Q: The target is a DUF600 domain-containing protein from Acinetobacter.

Target sequence: MNFLRKSELINSILQKIASLAVNDWRNIIYYTERLRDNNIGLRNKDTALCWVGDNLKLYTDDYPLRSSMEPYKTINILFEECEKSGDNWCALSLFLDHHGKYSSKFYYEGTPLLNGNDAELSKRLAEINPTENL

Starting nanobody sequence: EVQLLESGGGLVQPGGSLRLSCAASGFFFFLSAMSWVRQAPGKGPEWVSAIDDFGDYTDYADSVKGRFTISRDNSKNTLYLQMNSLRAEDTAVYYCAKVLYYDPRTVLNRGQGTLVTVSS

The predicted pose of the binder on its target:
Amino acid sequence: MNFLRKSELINSILQKIASLAVNDWRNIIYYTERLRDNNIGLRNKDTALCWVGDNLKLYTDDYPLRSSMEPYKTINILFEECEKSGDNWCALSLFLDHHGKYSSKFYYEGTPLLNGNDAELSKRLAEINPTENL
Amino acid sequence: EVQLLESGGGLVQPGGSLRLSCAASGFFFFLSAMSWVRQAPGKGPEWVSAIDDFGDYTDYADSVKGRFTISRDNSKNTLYLQMNSLRAEDTAVYYCAKVLYYDPRTVLNRGQGTLVTVSS
Repeated sequence: MNFLRKSELINSILQKIASLAVNDWRNIIYYTERLRDNNIGLRNKDTALCWVGDNLKLYTDDYPLRSSMEPYKTINILFEECEKSGDNWCALSLFLDHHGKYSSKFYYEGTPLLNGNDAELSKRLAEINPTENL
Repeated sequence: EVQLLESGGGLVQPGGSLRLSCAASGFFFFLSAMSWVRQAPGKGPEWVSAIDDFGDYTDYADSVKGRFTISRDNSKNTLYLQMNSLRAEDTAVYYCAKVLYYDPRTVLNRGQGTLVTVSS
């Protein structure tokens, strides 16, 4: 997959995430895993953390992004096109703030959300959040 | 570290009701699948019910279907089991469990349990 196509898909995903965010959001982490396993088959898990208001309170209630298939479908397109070109990632973190700043990180080993590895999941969520690294 | 603390057990007559609670800490509760597991005296553990991270999917053992309702409140980091129409065979220690998302019968962590006794 060329860099421009990958960038186009990531930007499309981020736009969908922002359009489905809860009112008064400030920061979002969207985190997704893909698990290929001979015993389980292909399993996918998407999740999001959202902080609201000037106090950056973690929003734990349901909201449209939690139940929407729109980011999920575009992430599947990204996954399949990456896979065809030999880019076999198993997890993707996306950070987005309400000013439009974003970052992304691909992982090539481990699915801590699906596997219940809380320490590794916490590490990944902290890595993508720029305020966690200051 | 994962901590799960069950409460709400007690002695109840057949046909009665109880609501169990589980206070969770030390992990992202709202990202986790959860189950209730029970162990009757002298028996092995029995999976009872499961709920996904936001409650969109729930499942129940046949022995409790229609009588028990699993629920969660992610803002309070709390898992619940509403138990209605209780029977003597429901007597057990009930455990709150953090489980694998794709296999809610695989327990990663559990609490110390709360005893439910159904007796005349």

A: All structures and binding outcomes here are predictions, with no experimental measurement behind them.

Q: Numbering each chain sequentially, what does L100->R in the binder's CDR3 do?

A: Predicted affinity decreases. L100 rests against target N115, whereas the arginine variant has no reliably modelled binding position. A long, charged side chain may be a poor substitute for leucine's compact, nonpolar surface. The starting design remains the running best.

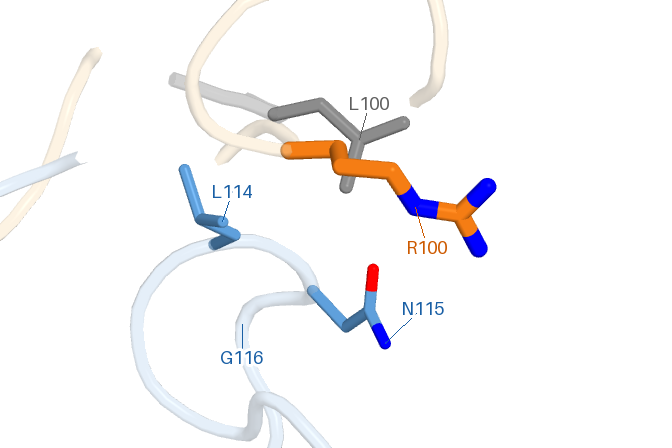
L100->R is shown with the old side chain in gray, the new one in orange, and target L114, N115 and G116 in blue. These views use one predicted model apiece and draw its polar contacts as dashes; some don't hold up in repeat predictions, and the text doesn't count them.

Q: What about Y101->L, next along the loop?

A: Predicted affinity is about the same, so the edit is not kept. Tyrosine lies against target K45, and leucine keeps that contact while also reaching target L113. This suggests that neither the ring nor its hydroxyl is essential here.

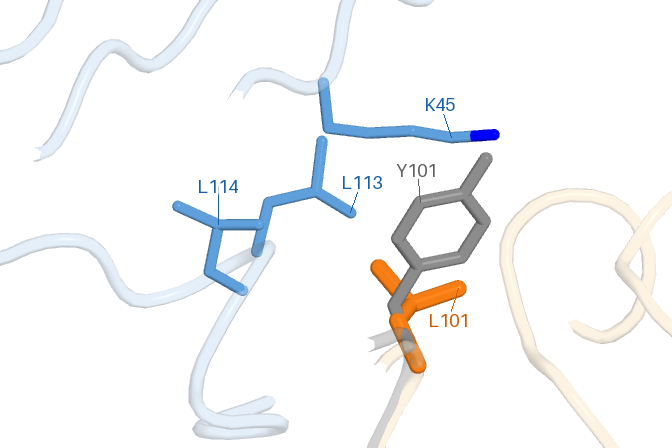
Y101->L appears beside target K45, L113 and L114.

Q: How does Y101->F/Y102->R in CDR3 fare?

A: It is expected to be a far weaker binder. Y101 originally meets target K45, and Y102 meets target R43 and L114, but the variant cannot be placed with confidence. Arginine could be repelled by the positive R43, although this variant does not separate the two edits.

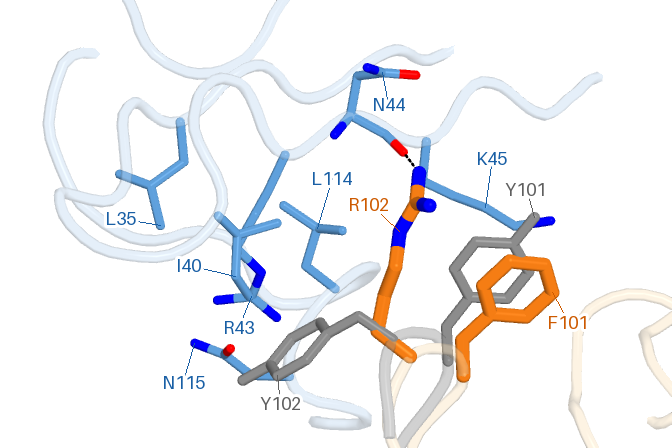
Y101->F/Y102->R is shown with target residues including R43, K45 and L114.

Q: And D53->L, in CDR2?

A: That edit is computed to be strongly unfavorable. D53 forms salt bridges with target K45 and R66, and no dependable complex emerges with leucine. The likely cost is leaving two positive side chains without their negative partner.

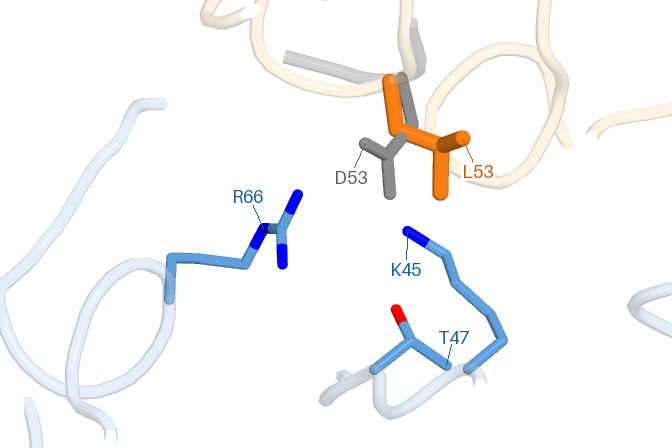
The D53->L variant is laid onto the earlier design's pose, near target K45, T47 and R66.

Q: What happens with Y102->P in CDR3?

A: Predicted affinity decreases sharply. Tyrosine sits against target R43 and L114, while the proline variant's placement is uncertain. Proline restricts the backbone and offers R43 neither an aromatic face nor a negative charge, either of which might explain the loss.

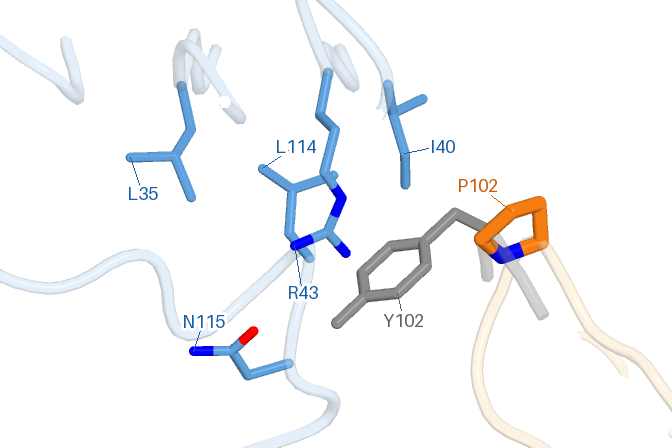
Y102->P is drawn with nearby target residues, including R43, L114 and N115.

Q: What does F30->M do in CDR1?

A: This variant is expected to be a stronger binder and becomes the running best. Methionine touches the same target residues as phenylalanine, L49, L58 and T60, and binder F27 gains a contact with target D118. A flexible, nonpolar chain may fit this largely hydrophobic patch more easily than a rigid ring, letting the loop settle.

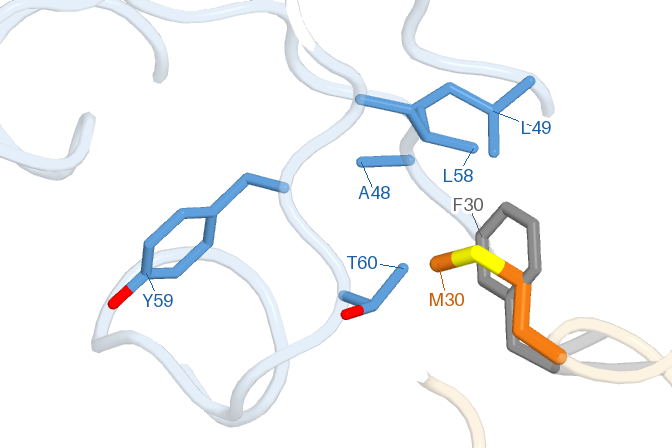
F30->M is shown among target A48, L49, L58, Y59 and T60.

Q: With M30 in place, what about F28->I in the same loop?

A: The edit is computed to be roughly neutral and is not carried forward. F28 contacts target S122, L125 and L134, while isoleucine only grazes S122 and L125. Close packing at this position therefore seems to contribute little.

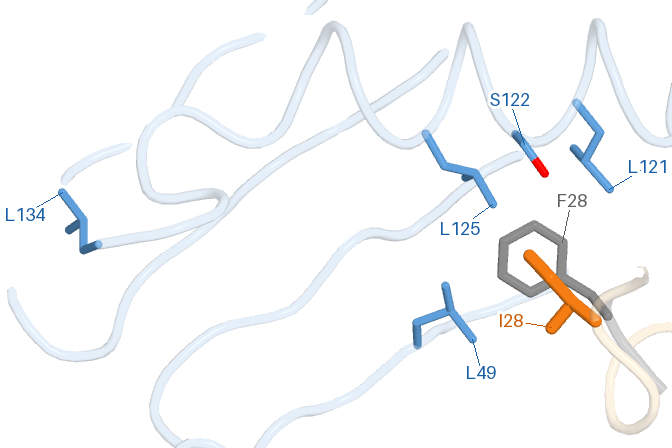
F28->I appears with target residues including S122, L125 and L134.

Q: How does K98->N, at the base of CDR3, compare?

A: It underperforms in silico by a wide margin. K98 makes a hydrogen bond to the backbone of target G116 and a salt bridge with target D118. With asparagine, the binding arrangement is unresolved. Being shorter and neutral, it cannot form the salt bridge and probably cannot reach that backbone.

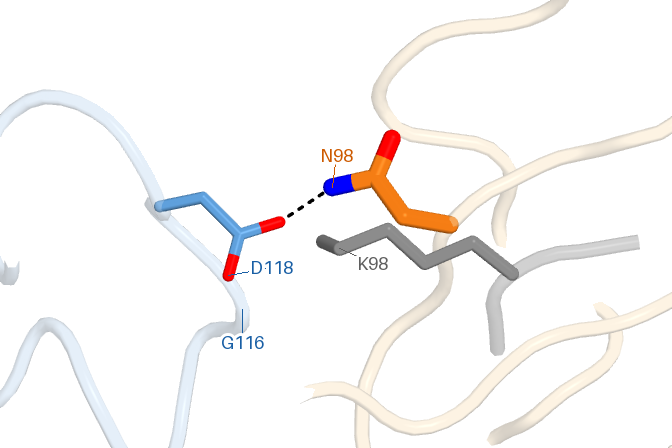
K98->N is shown next to target G116 and D118.

Q: And the CDR3 pair L100->I/L108->Y?

A: Predicted affinity decreases greatly. In the running best, L100 contacts target N115, and L108 just brushes target N115 and G116. The variant yields no trustworthy model of the complex. Isoleucine's branch near the backbone or tyrosine's bulk could disturb the fit, but neither edit can be singled out.

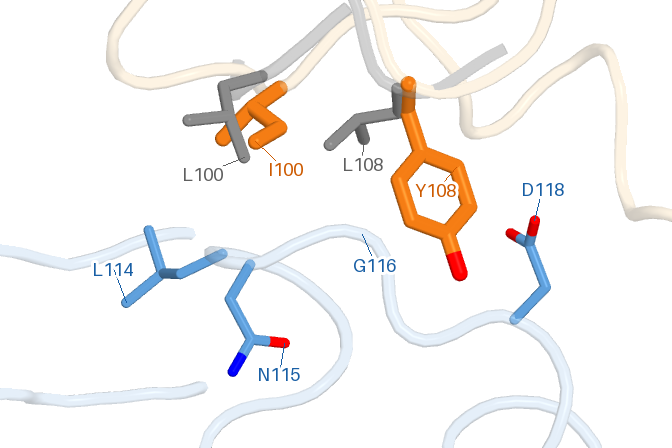
L100->I/L108->Y is drawn with target L114, N115, G116 and D118.

Q: What comes of Y102->D in CDR3?

A: Predicted affinity increases, and the running best now carries F30->M/Y102->D. Tyrosine's packing against target R43 and L114 gives way to a salt bridge with R43. Pairing with that positive charge appears to be worth more than the ring, which also fits the poor predictions for the variants with proline or arginine here.

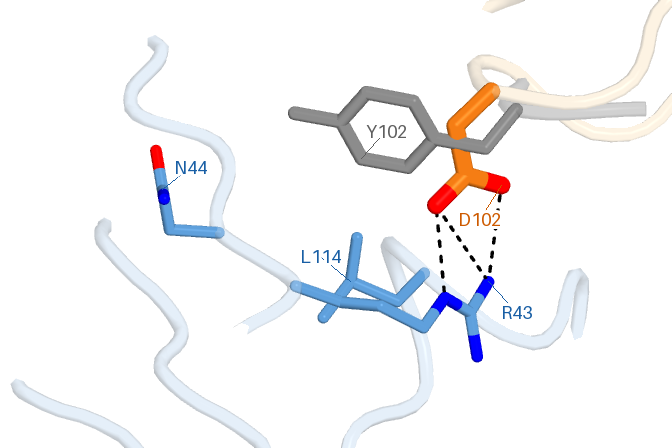
Y102->D is shown beside target R43, N44 and L114.

Q: What about L100->A, also in CDR3?

A: The variant is expected to be a much weaker binder. Leucine's contact with target N115 disappears, and alanine finds no stable partner. Elsewhere, binder F54 trades target R66 for Y63. A methyl group is probably too small to fill leucine's space, and the effect may spread across the interface.

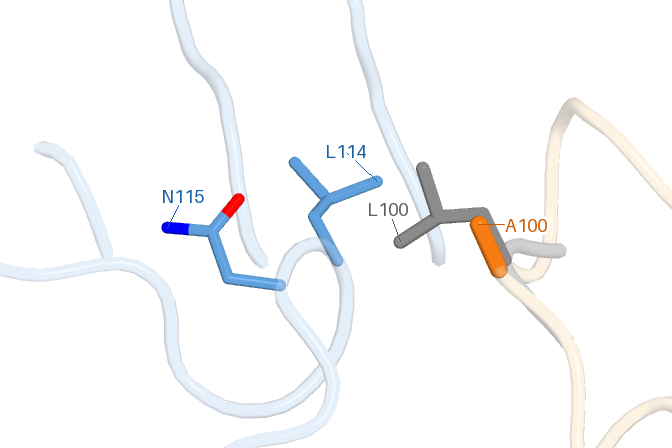
L100->A appears alongside target L114 and N115.

Q: How does L31->V in CDR1 turn out?

A: It is computed to be unfavorable. Leucine lies across T47 and L49 on a target strand, whereas valine keeps T47 and touches target L113 in place of L49. Both side chains are hydrophobic, so leucine's extra reach is the likely difference.

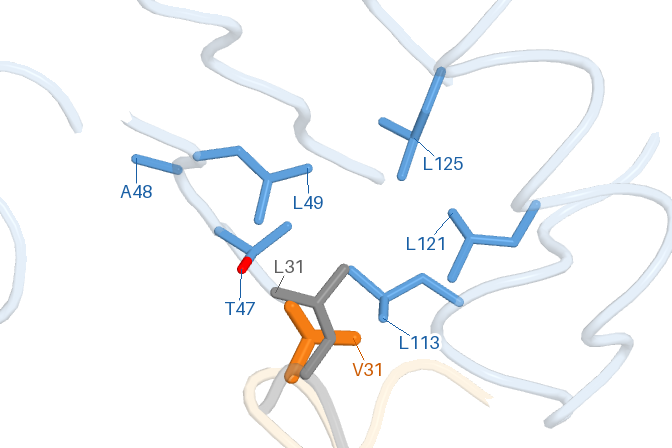
L31->V is shown with target residues including T47, L49 and L113.

Q: And L31->D at that same position?

A: Predicted affinity decreases steeply. Where leucine covers target T47 and L49, aspartate leaves the nanobody without a convincing placement. Burying a charge on this mostly nonpolar surface would mean shedding water with little in return.

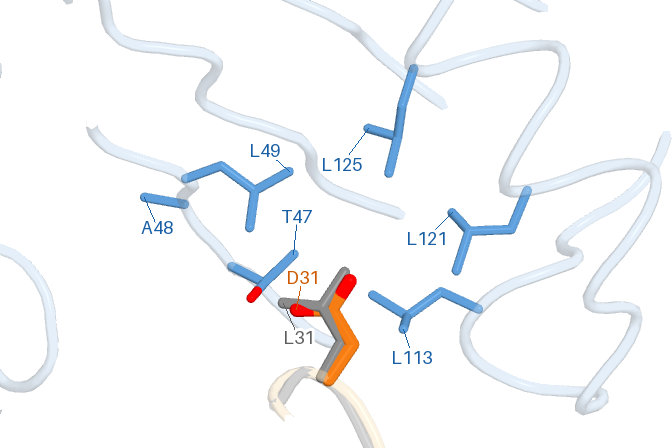
The L31->D variant is overlaid on the earlier design's pose, near target T47, L49, L113 and L121.

Q: What does F28->Y/D53->E do, spanning CDR1 and CDR2?

A: It underperforms the running best in silico. Binder position 28 keeps target L125 but exchanges S122 for L49. E53 retains the salt bridge to target K45 and lacks the one D53 makes to R66. Binder K98 and L108 also gain packing against target D118 and G116, respectively. Glutamate's extra length or tyrosine's hydroxyl may fit less well, but their effects cannot be separated.

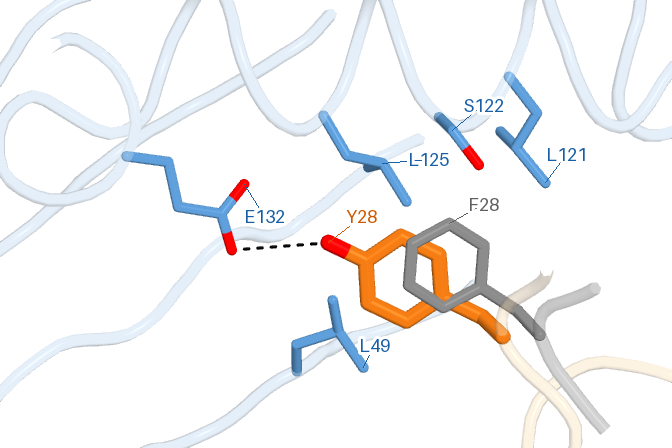
The F28->Y edit is drawn with target residues including L49, S122 and L125.

Q: What is the result of D53->V in CDR2?

A: It is computed to be highly unfavorable. Valine cannot replace aspartate's salt bridges with target K45 and R66, and the modelled complex is unreliable. As with leucine here, a nonpolar group seems ill suited to these positive neighbors.

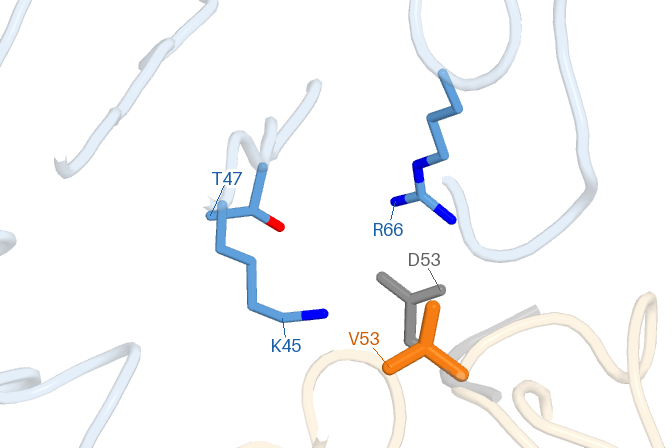
D53->V is shown near target K45, T47 and R66.

Q: How about L31->A in CDR1 together with T106->K in CDR3?

A: L31->A/T106->K is expected to be a far weaker binder. Leucine's packing against target T47 and L49 is replaced by faint contacts with K45, T47 and L113. Binder position 106 has no consistent target contact as either residue. Lost hydrophobic bulk at 31 would fit the other variants there, though an effect of the lysine cannot be excluded.

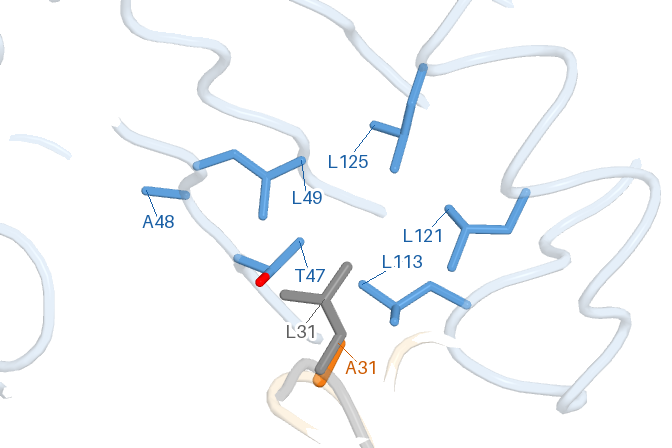
The L31->A edit appears with target residues including T47, L49 and L113.

Q: What happens with F54->Y/Y101->F, in CDR2 and CDR3?

A: This variant outperforms the running best in silico and replaces it. Beforehand, F54 contacts target D61 and R66. Y54 instead lies along the target loop at D62, Y63 and P64 and forms a hydrogen bond to the backbone of target A48. F101 gives up a hydrogen bond that Y101 makes to target K45, but still rests against K45 and adds target L113. The new hydroxyl may anchor CDR2, and phenylalanine may suit the nonpolar L113, but neither edit can take the credit alone.

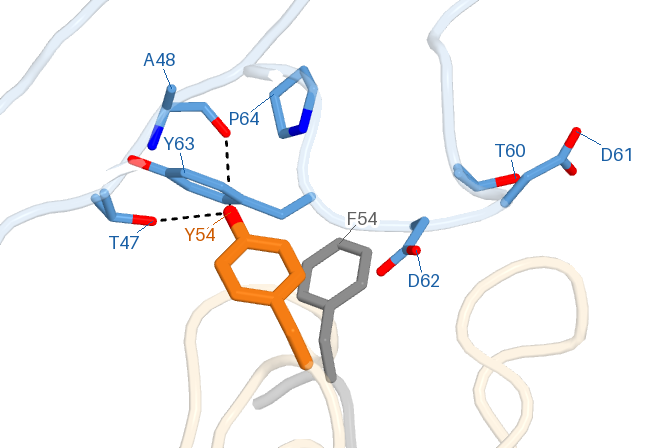
The F54->Y edit is shown with target residues including A48, D62, Y63 and P64.

Q: Which design comes out best overall?

A: The one carrying F30->M/F54->Y/Y101->F/Y102->D. It is expected to be a far stronger binder than the start, and its interface is modelled with confidence.

Its sequence is: EVQLLESGGGLVQPGGSLRLSCAASGFFFMLSAMSWVRQAPGKGPEWVSAIDDYGDYTDYADSVKGRFTISRDNSKNTLYLQMNSLRAEDTAVYYCAKVLFDDPRTVLNRGQGTLVTVSS

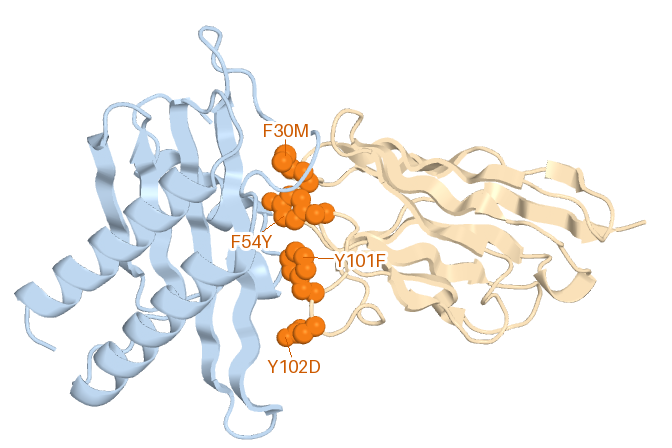
The whole final complex is shown with the target in pale blue, the binder in pale orange, and the side chains that differ from the start as orange spheres.

Q: What does this target want from a binder?

A: The predictions favor complementary charges at three binder positions: D53 for target K45, D102 for target R43, and K98 for target D118 and the G116 backbone. They also favor well-sized nonpolar side chains, with L31 over target T47 and L49, M30 against target L49, L58 and T60, and L100 beside target N115.

Binder Y54 and F101 are favored as a pair, the first reaching the target's A48 backbone and D62 to P64 loop, the second its K45 and L113. Binder positions 28 and 101 appear to allow some freedom, accepting isoleucine and leucine, respectively. Binder D56 remains near the like-charged target D62, but no variant tests whether that matters.

On the binder, the predictions argue against nonpolar residues at 53, a short neutral one at 98, smaller or charged ones at 31 and 100, and proline or, less certainly, a positive charge at 102.